Nanobody variants against a MerR family regulator

The target was a MerR family transcriptional regulator from Actinomycetes: MTERGEELGVYAISVVAQLVGTGQQNIRLYERKGLLTPDRTAGGTRQYSNADLAVLQRIGELLEEGLNLAGVAKVLELEAVNARLQGELSRLRSRRT

The starting nanobody, numbered sequentially along its chain, was: QVQLQESGGGLVQPGGSLRLSCAASGFTFSTPYMYWVRQAPEKGLEWVSTIKSKSGSTYYKDSVKGRFTVSRDNAKNTLYLQMNSLKPEDAAQYYCARIVYRPEPFGYRGQGTQVTVSS

Predicted complex (target, then binder):
């Protein structure tokens, strides 16, 4: 039995829509805009991961702050780059000590 | 350091009520969405409720709608779950959770608090 308990982090669109309080049509719009790319089952049904859930939550938060989707896309891109750079910096700092 | 600590669980009879609390520290509590999730023995983690940060809008799993109420007190860094009309299927370890954007989506939840419903 896995410790995660997220069913391997697999959610249907209706479930993630409830979880983050966002309409299913909006989630599909975000996908069309390239903000997330869910996996698919063997039968072709979209599956949303815990990482997708985190992205959907972040989109919701940024929209509540007053950004439009273009702004959301830019923030998400910058946050991803920042996370990568912070990870690289942490690795370099570990070598100096 | 993000820390979440759940409390308020216990043993109740069917139809009873419990109020769970989650004390938070190590982050700005008012900015993220907060979640309640639960796990019954030998089952996966199940989403229960969501409360948004700015709007305060609340969302519930269908099976608990009308019986559970999530709330947050940002001045006290505390998340609450009022559980009324408890049923045997509600018995589980309850966790408050925060979904972090990166690096891990469900990186922060506490040790949990046990809710037991016995006939």
């Amino acid at each position: 039995m896995t410790e995660r308990g997220e069913e391997l982090g697999v959610y249907a669109i209706s479930v993630v829509a409830q979880l983050v309080g966002t309409g299913q049509q909006n989630i599909r719009l975000y996908e069309r805009k390239g903000l997330l790319t869910p996996d698919r089952t063997a039968g072709g049904t979209r599956q949303y991961s815990n990482a997708d859930l985190a992205v959907l939550q972040r989109i919701g938060e940024l929209l509540e702050e007053g950004l439009n989707l273009a702004g959301v896309a830019k923030v998400l891109e910058l946050e991803a780059v920042n996370a990568r750079l912070q990870g690289e910096l942490s690795r370099l700092r570990s070598r100096r000590t | 350091q993000v820390q979440l600590q759940e409390s308020g669980g216990g043993l109740v009879q069917p139809g009873g009520s419990l109020r769970l609390s989650c004390a938070a520290s190590g982050f700005t509590f008012s900015t993220p969405y907060m979640y309640w999730v639960r796990q019954a023995p030998e089952k996966g983690l199940e989403w229960v409720s969501t409360i948004k940060s700015k709007s305060g809008s609340t969302y519930y799993k269908d099976s608990v709608k009308g019986r559970f109420t999530v709330s947050r007190d940002n001045a006290k860094n505390t998340l609450y779950l009022q559980m009324n009309s408890l049923k045997p299927e509600d018995a589980a370890q309850y966790y408050c959770a925060r979904i972090v954007y990166r690096p891990e989506p469900f990186g922060y939840r506490g040790q949990g608090t046990q809710v037991t419903v016995s006939s």

None of these binders was made or tested, and every structure and binding effect described here is a prediction.

We began with T50Y, in the nanobody's CDR2 loop. Thr50 rested against the target's Leu19 and hydrogen-bonded to its backbone. By the model, the variant was about as likely to bind as before, so the starting design remained the parent sequence. In a shifted pose, Tyr50 contacted target Leu19 and Val20 and bonded to the backbone of Gln18 and Gly21. Elsewhere, some hydrogen bonds formed while those from binder Tyr35 to target Gln57 and binder Asp62 to target Gln18 disappeared, so gains and losses may have cancelled.

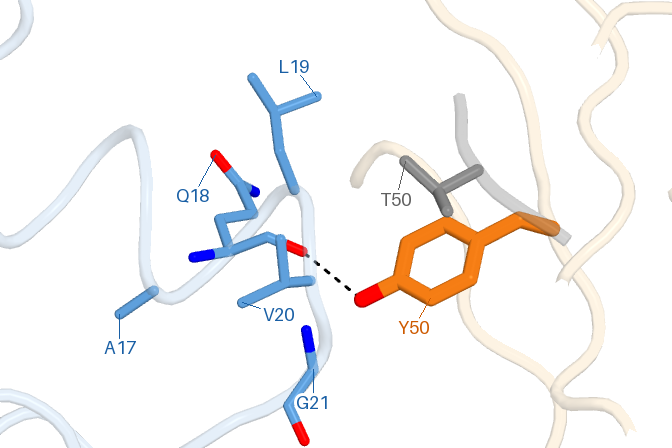
T50Y, with the old side chain in gray, the new one in orange and target residues Ala17 through Gly21 in blue. Each close-up shows one of several predicted models, with close polar atoms joined by dashes; the text follows the consensus of the predictions, so the two can differ.

The second round tried Y33R, in CDR1. Tyr33 lay against Gln57 and Glu61 on a target helix, with a backbone hydrogen bond to Glu61. This mutation was expected to hurt badly and was dropped. The model could not place the variant reliably, leaving no new contacts to inspect. A positive charge near a glutamate looks attractive, but it apparently could not replace the ring's packing.

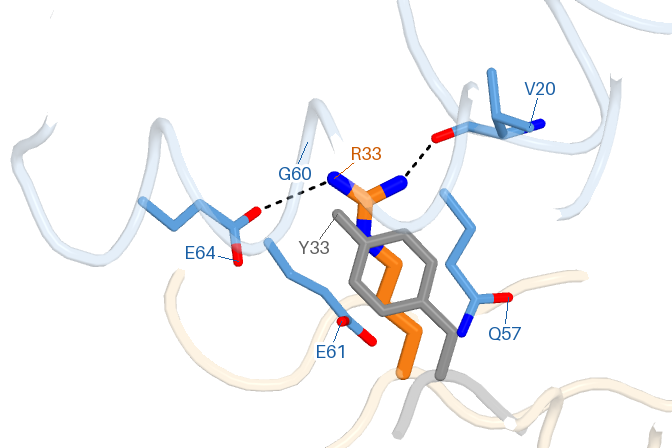
Y33R beside target residues Gln57, Glu61 and Glu64.

Y33K then put lysine in place of the same tyrosine next to target Gln57 and Glu61. Binding became far less likely, by the model, and no dependable arrangement emerged. Lysine is flexible and costly to remove from water, which probably made it a poor substitute for a flat, rigid ring.

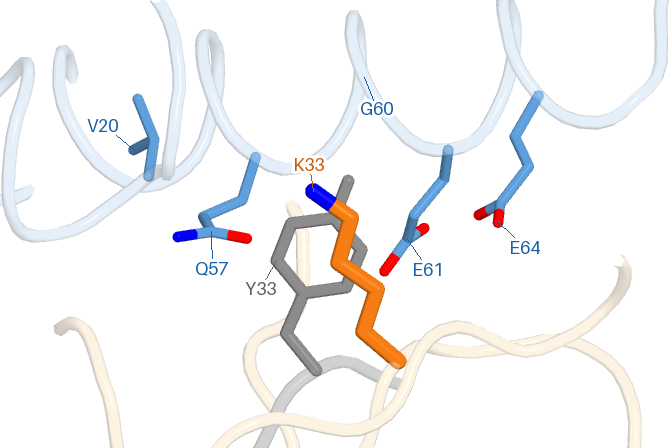
Y33K with the target's Gln57, Gly60 and Glu61.

With Y33H, the ring lying on target Gln57 and Glu61 became an imidazole. The model rated this variant much less likely to bind and left its position uncertain. Histidine is smaller and more polar than tyrosine, which suggested that aromatic character alone was insufficient here.

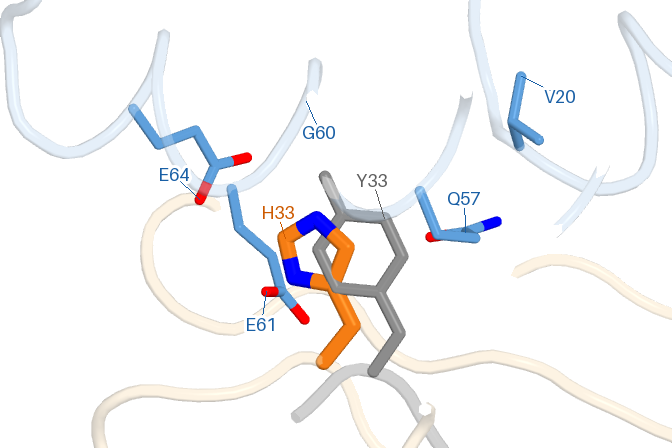
Y33H near target Val20, Gln57 and Glu61.

Y33G removed the side chain that met target Gln57 and Glu61 altogether. It was expected to do serious harm, and the complex had no trustworthy geometry. Glycine can still make backbone hydrogen bonds, so the likelier causes were the missing packing surface and a looser loop.

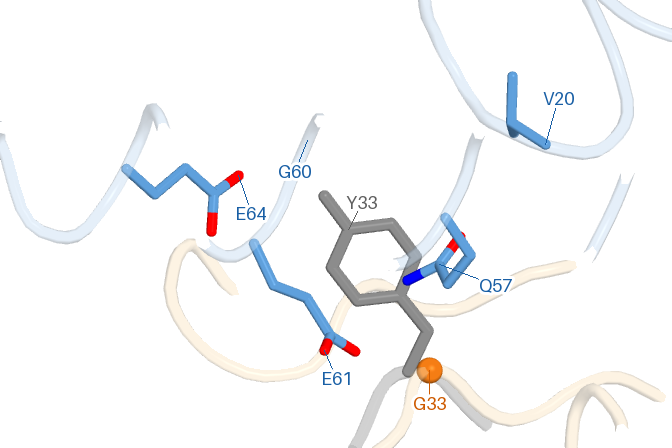
Y33G and the target residues Gln57, Glu61 and Glu64.

Round six moved along CDR1 to Y35L. Tyr35 both touched and hydrogen-bonded to the target's Gln57. The leucine variant was less likely to bind, by the model, and was set aside. Its placement was uncertain, but a shorter, branched side chain with no polar group may have struggled to engage the glutamine.

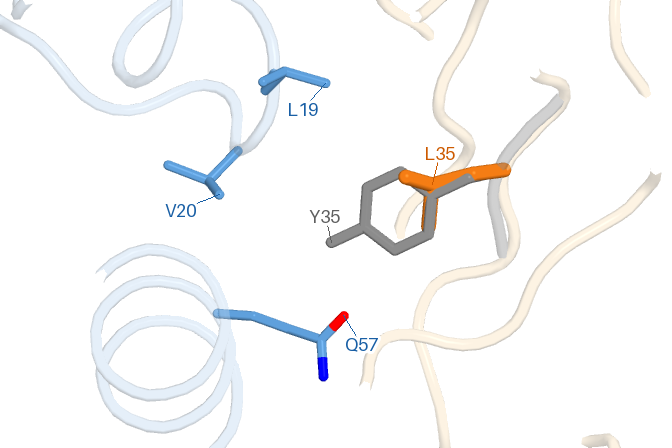
Y35L laid onto the parent's pose, with target Leu19, Val20 and Gln57.

Next came S53D in CDR2, where the serine only grazed the target's Glu64. The mutation was expected to hurt a great deal. No reliable complex was predicted, though repulsion is a plausible explanation, since aspartate would bring a negative charge close to that glutamate.

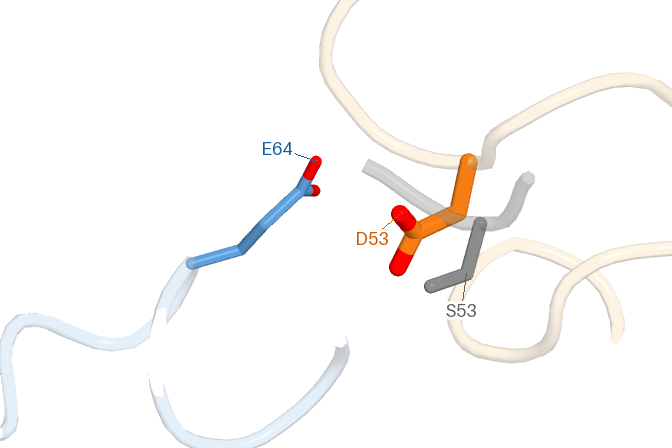
S53D next to the target's Glu64.

Y35V replaced the tyrosine that leaned on and bonded to target Gln57 with valine. The model judged binding less likely and did not settle on a pose. Like leucine, valine offers neither a ring nor a hydrogen-bonding side chain, and it probably fell short of the target.

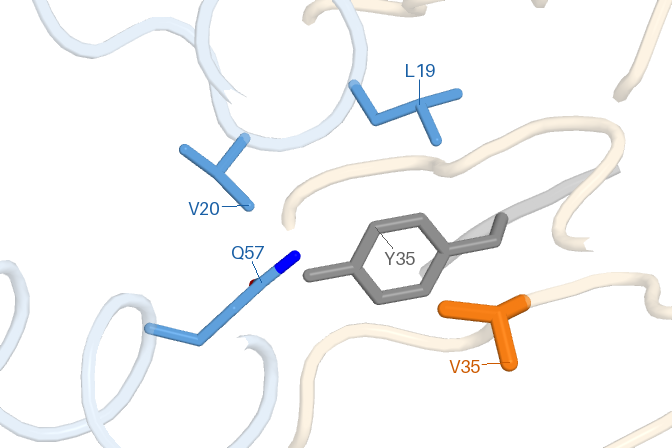
Y35V facing target Leu19, Val20 and Gln57.

In round nine, Y35Q exchanged that same partner of target Gln57 for glutamine. This was expected neither to help nor to hurt, and the parent sequence stayed. Gln35 kept a hydrogen bond to Gln57, which may explain why it was tolerated. The binder's Tyr33 and Ser53 gained contacts around target Gly60 and Glu64, while its Ile99 lost contact with Leu53 and a backbone bond to Gln57.

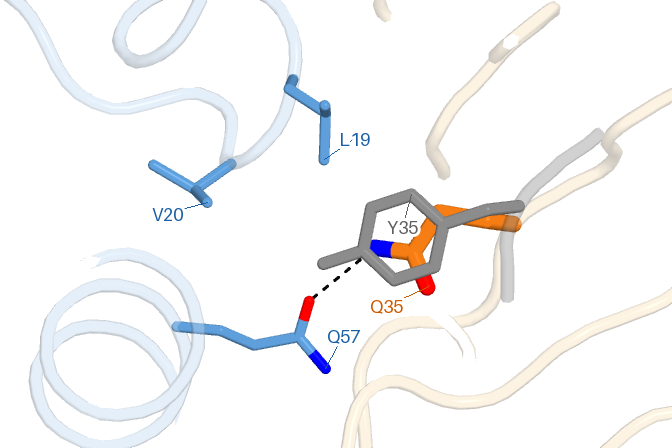
Y35Q with Leu19, Val20 and Gln57 of the target.

Y35F took away only the hydroxyl of Tyr35, the group able to bond with target Gln57. By the model, the chance of binding hardly moved, and the mutation was not kept. The pose adjusted, with Phe35 lying against target Leu19 and Gln57. Position 35 thus seemed to accept either an aromatic ring or a polar side chain long enough to reach Gln57.

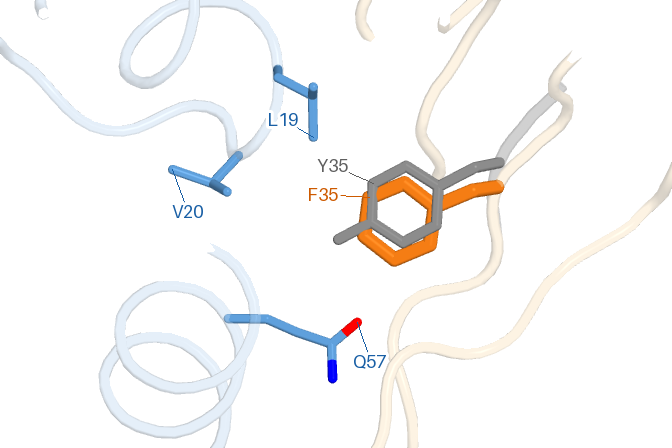
Y35F alongside target residues Leu19, Val20 and Gln57.

Y33F made the same small change at Tyr33, which still sat against target Gln57 and Glu61. The mutation was expected to help, and this variant became the parent sequence. Phe33 covered Gly60, Glu61 and Glu64 of the target and retained the backbone bond to Glu61. The binder's Ser53 gained hydrogen bonds to Glu64, although Tyr35 lost its bond to Gln57. A glycine leaves a shallow spot on a helix, and the ring may have fitted over Gly60 more easily without its hydroxyl.

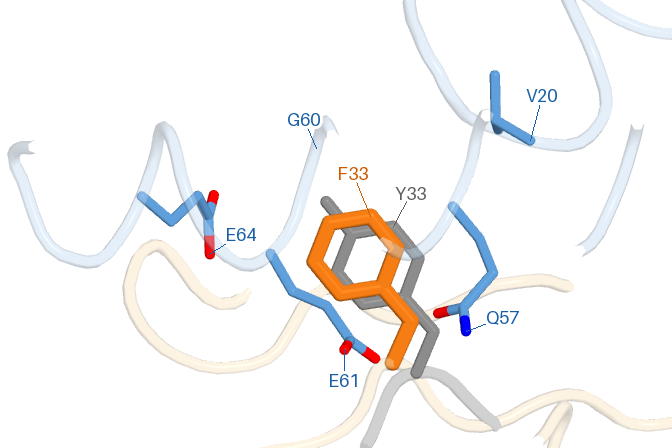
Y33F near the target's Gln57, Gly60, Glu61 and Glu64.

On that new parent, F33N swapped the ring covering target Gly60, Glu61 and Glu64 for a small amide. The result was far less likely to bind, by the model, with no clear docking position. Asparagine presumably supplied too little nonpolar surface, and Phe33 was retained.

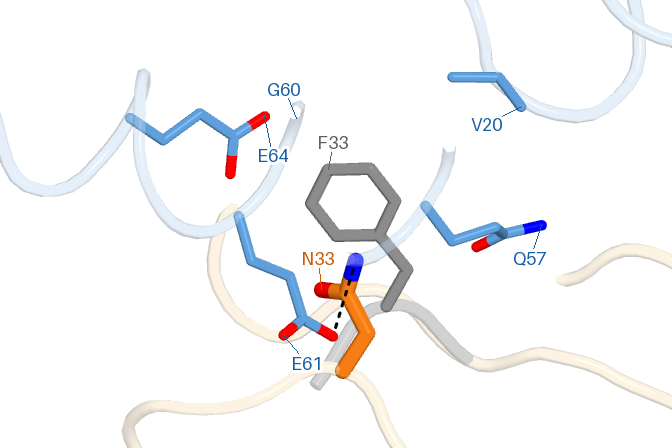
F33N beside target Gly60, Glu61 and Glu64.

Round thirteen reversed a charge in CDR2 with K52D. Lys52 hydrogen-bonded to the backbone of target Gly21 and lay against both Gly21 and Glu64. The change was expected to hurt severely, and the variant could not be positioned with confidence. Aspartate is short, its charged side chain cannot donate a hydrogen bond, and it might repel Glu64, as suspected for S53D.

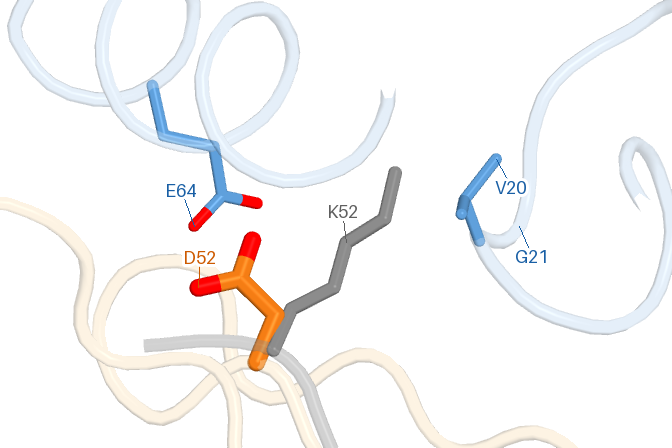
K52D overlaid on the parent's pose, with target Val20, Gly21 and Glu64.

Y101I took us to CDR3, where Tyr101 spanned the target's Val55, Arg58, Leu76 and Glu79. The model found this variant less likely to bind, so tyrosine stayed. Ile101 touched target Ala54, Val55 and Arg58 but no longer reached Leu76 or Glu79. The larger ring probably earned its place by bridging two stretches of the target.

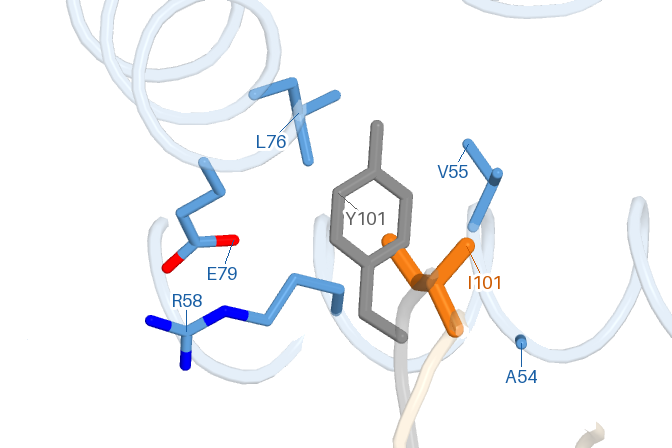
Y101I among target residues Ala54, Val55, Arg58, Leu76 and Glu79.

F33S placed serine where phenylalanine met target Gly60, Glu61 and Glu64. Predicted binding became much less likely, and the model offered no firm pose. A small polar group presumably left this face of the helix uncovered, in keeping with the asparagine and glycine variants.

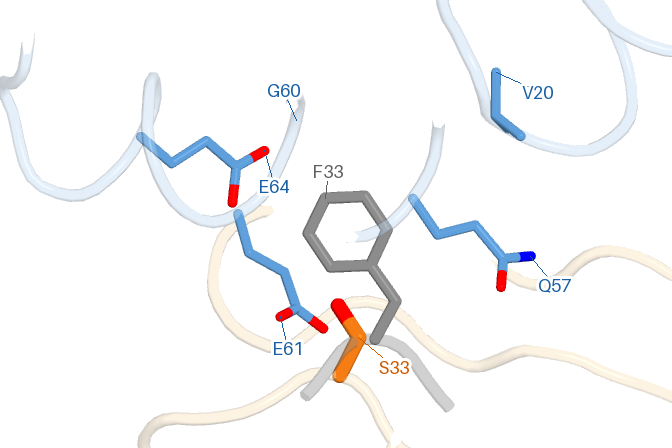
F33S with Gly60, Glu61 and Glu64 of the target.

The neighboring CDR1 residue changed next, with P32R. Pro32 made only glancing contact with target Glu61. By the model, the variant was far more likely to bind, and it became the parent sequence, now carrying both Arg32 and Phe33. The pose shifted and Arg32 formed a salt bridge with Glu61, while binder Thr31 met target Glu65 and binder Tyr35 regained its bond to Gln57. Arg32 also came near the target's positively charged Arg58, but the gains apparently outweighed any repulsion.

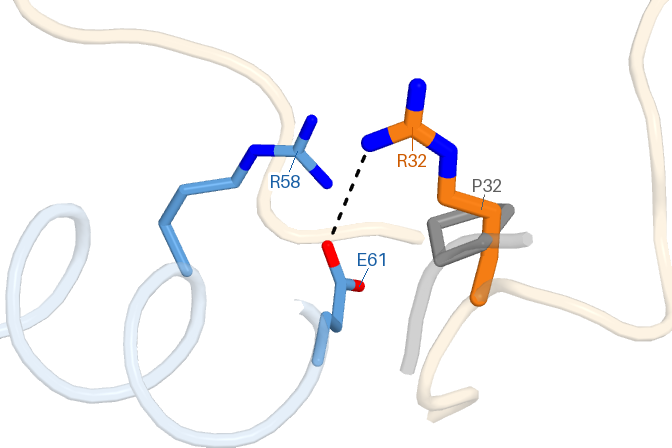
P32R near target Arg58 and Glu61.

R32G then removed the side chain that paired with target Glu61 and lay near Arg58. This was expected to hurt greatly, and arginine was kept. Gly32 scarcely reached Glu61, and in an altered pose binder Ile99 lost its packing against target Gln57, though some contacts formed elsewhere. Since glycine also lacks proline's constraint, the earlier benefit probably came from the arginine itself more than from freeing the backbone.

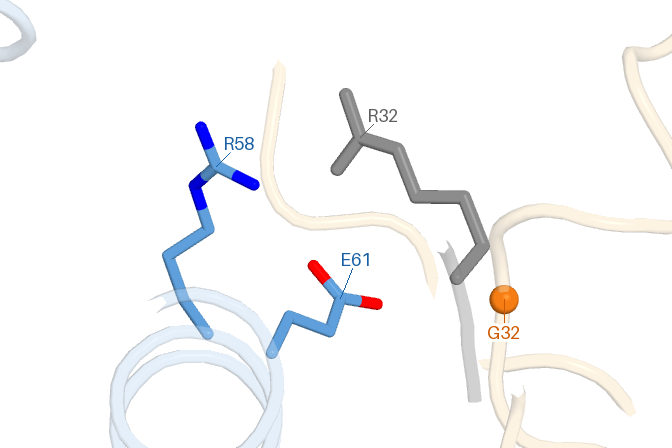
R32G beside the target's Arg58 and Glu61.

Round eighteen tried I99T in CDR3. Ile99 nestled against target Leu53, Ala54 and Gln57, with a backbone hydrogen bond to Gln57. The modelled likelihood of binding was essentially unchanged, and the parent sequence stood. Thr99 touched and hydrogen-bonded to Gln57 but gave up Leu53 and Ala54. As the pose moved, the binder's Arg32, Tyr35 and Tyr101 added packing, which may have made up for the lost nonpolar contact.

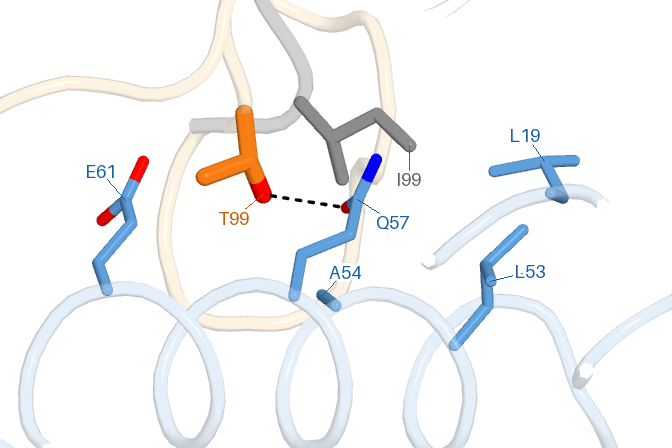
I99T with target residues Leu53, Ala54 and Gln57.

V100G altered the adjacent CDR3 residue, a valine with no consistent contact with the target. The mutation was expected to help and was carried forward. Gly100 made no lasting contact either, so its own contacts did not explain the result. The pose changed, however: binder Tyr35 settled against target Gln57, Ile99 left Leu53 and met Arg58, and Tyr101 reached Gln86. Glycine may have let the loop bend in a way that placed its neighbors better.

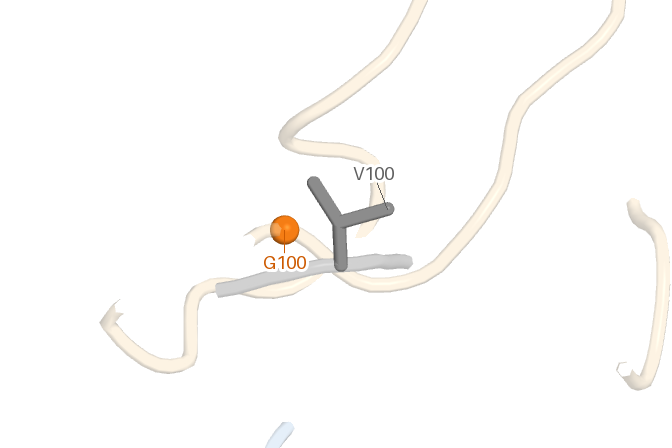
V100G, with no target residue close enough to be drawn.

The best design overall combined P32R, Y33F and V100G and was, by the model, far more likely to bind than the start. Its sequence was: QVQLQESGGGLVQPGGSLRLSCAASGFTFSTRFMYWVRQAPEKGLEWVSTIKSKSGSTYYKDSVKGRFTVSRDNAKNTLYLQMNSLKPEDAAQYYCARIGYRPEPFGYRGQGTQVTVSS

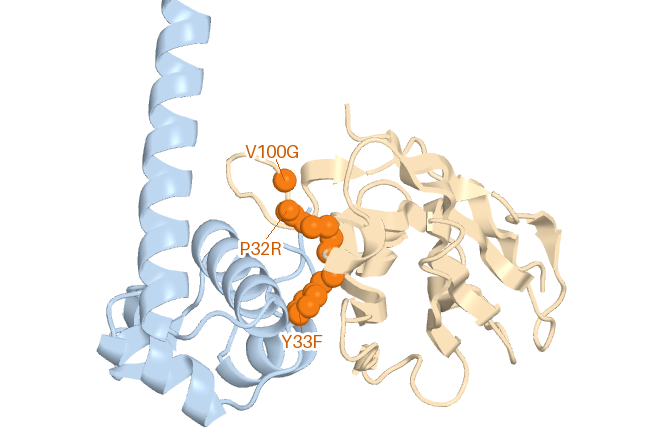
The whole final complex, with the target in pale blue, the binder in pale orange and the side chains that differ from the start as orange spheres.

In this confidently modelled complex, much of the interface ran along the target helix from Gln57 to Glu65. There the predictions favored a large, mostly nonpolar ring at binder position 33, with phenylalanine ahead of tyrosine, and an arginine at position 32 to pair with target Glu61. Binder position 35, facing target Leu19 and Gln57, accepted tyrosine, phenylalanine or glutamine. In CDR2, Lys52 reached the target's Gly21 backbone, while Ser53, Lys54 and Ser55 surrounded target Glu64 with hydrogen bonds.

In CDR3, the predictions favored glycine over valine at position 100 and tyrosine over isoleucine at 101, while position 99 took isoleucine or threonine about equally. The binder's Trp47 and Phe106 also lay against target Leu19, although neither was varied, so their importance remained untested.

The predictions argued against small, polar or positively charged replacements for the ring at binder position 33, leucine or valine at 35, glycine at 32, and aspartate at 52 or 53. Overall, they favored a binder that laid a ring over the target's Gly60 and met the neighboring glutamates with positive charge and hydrogen-bond donors.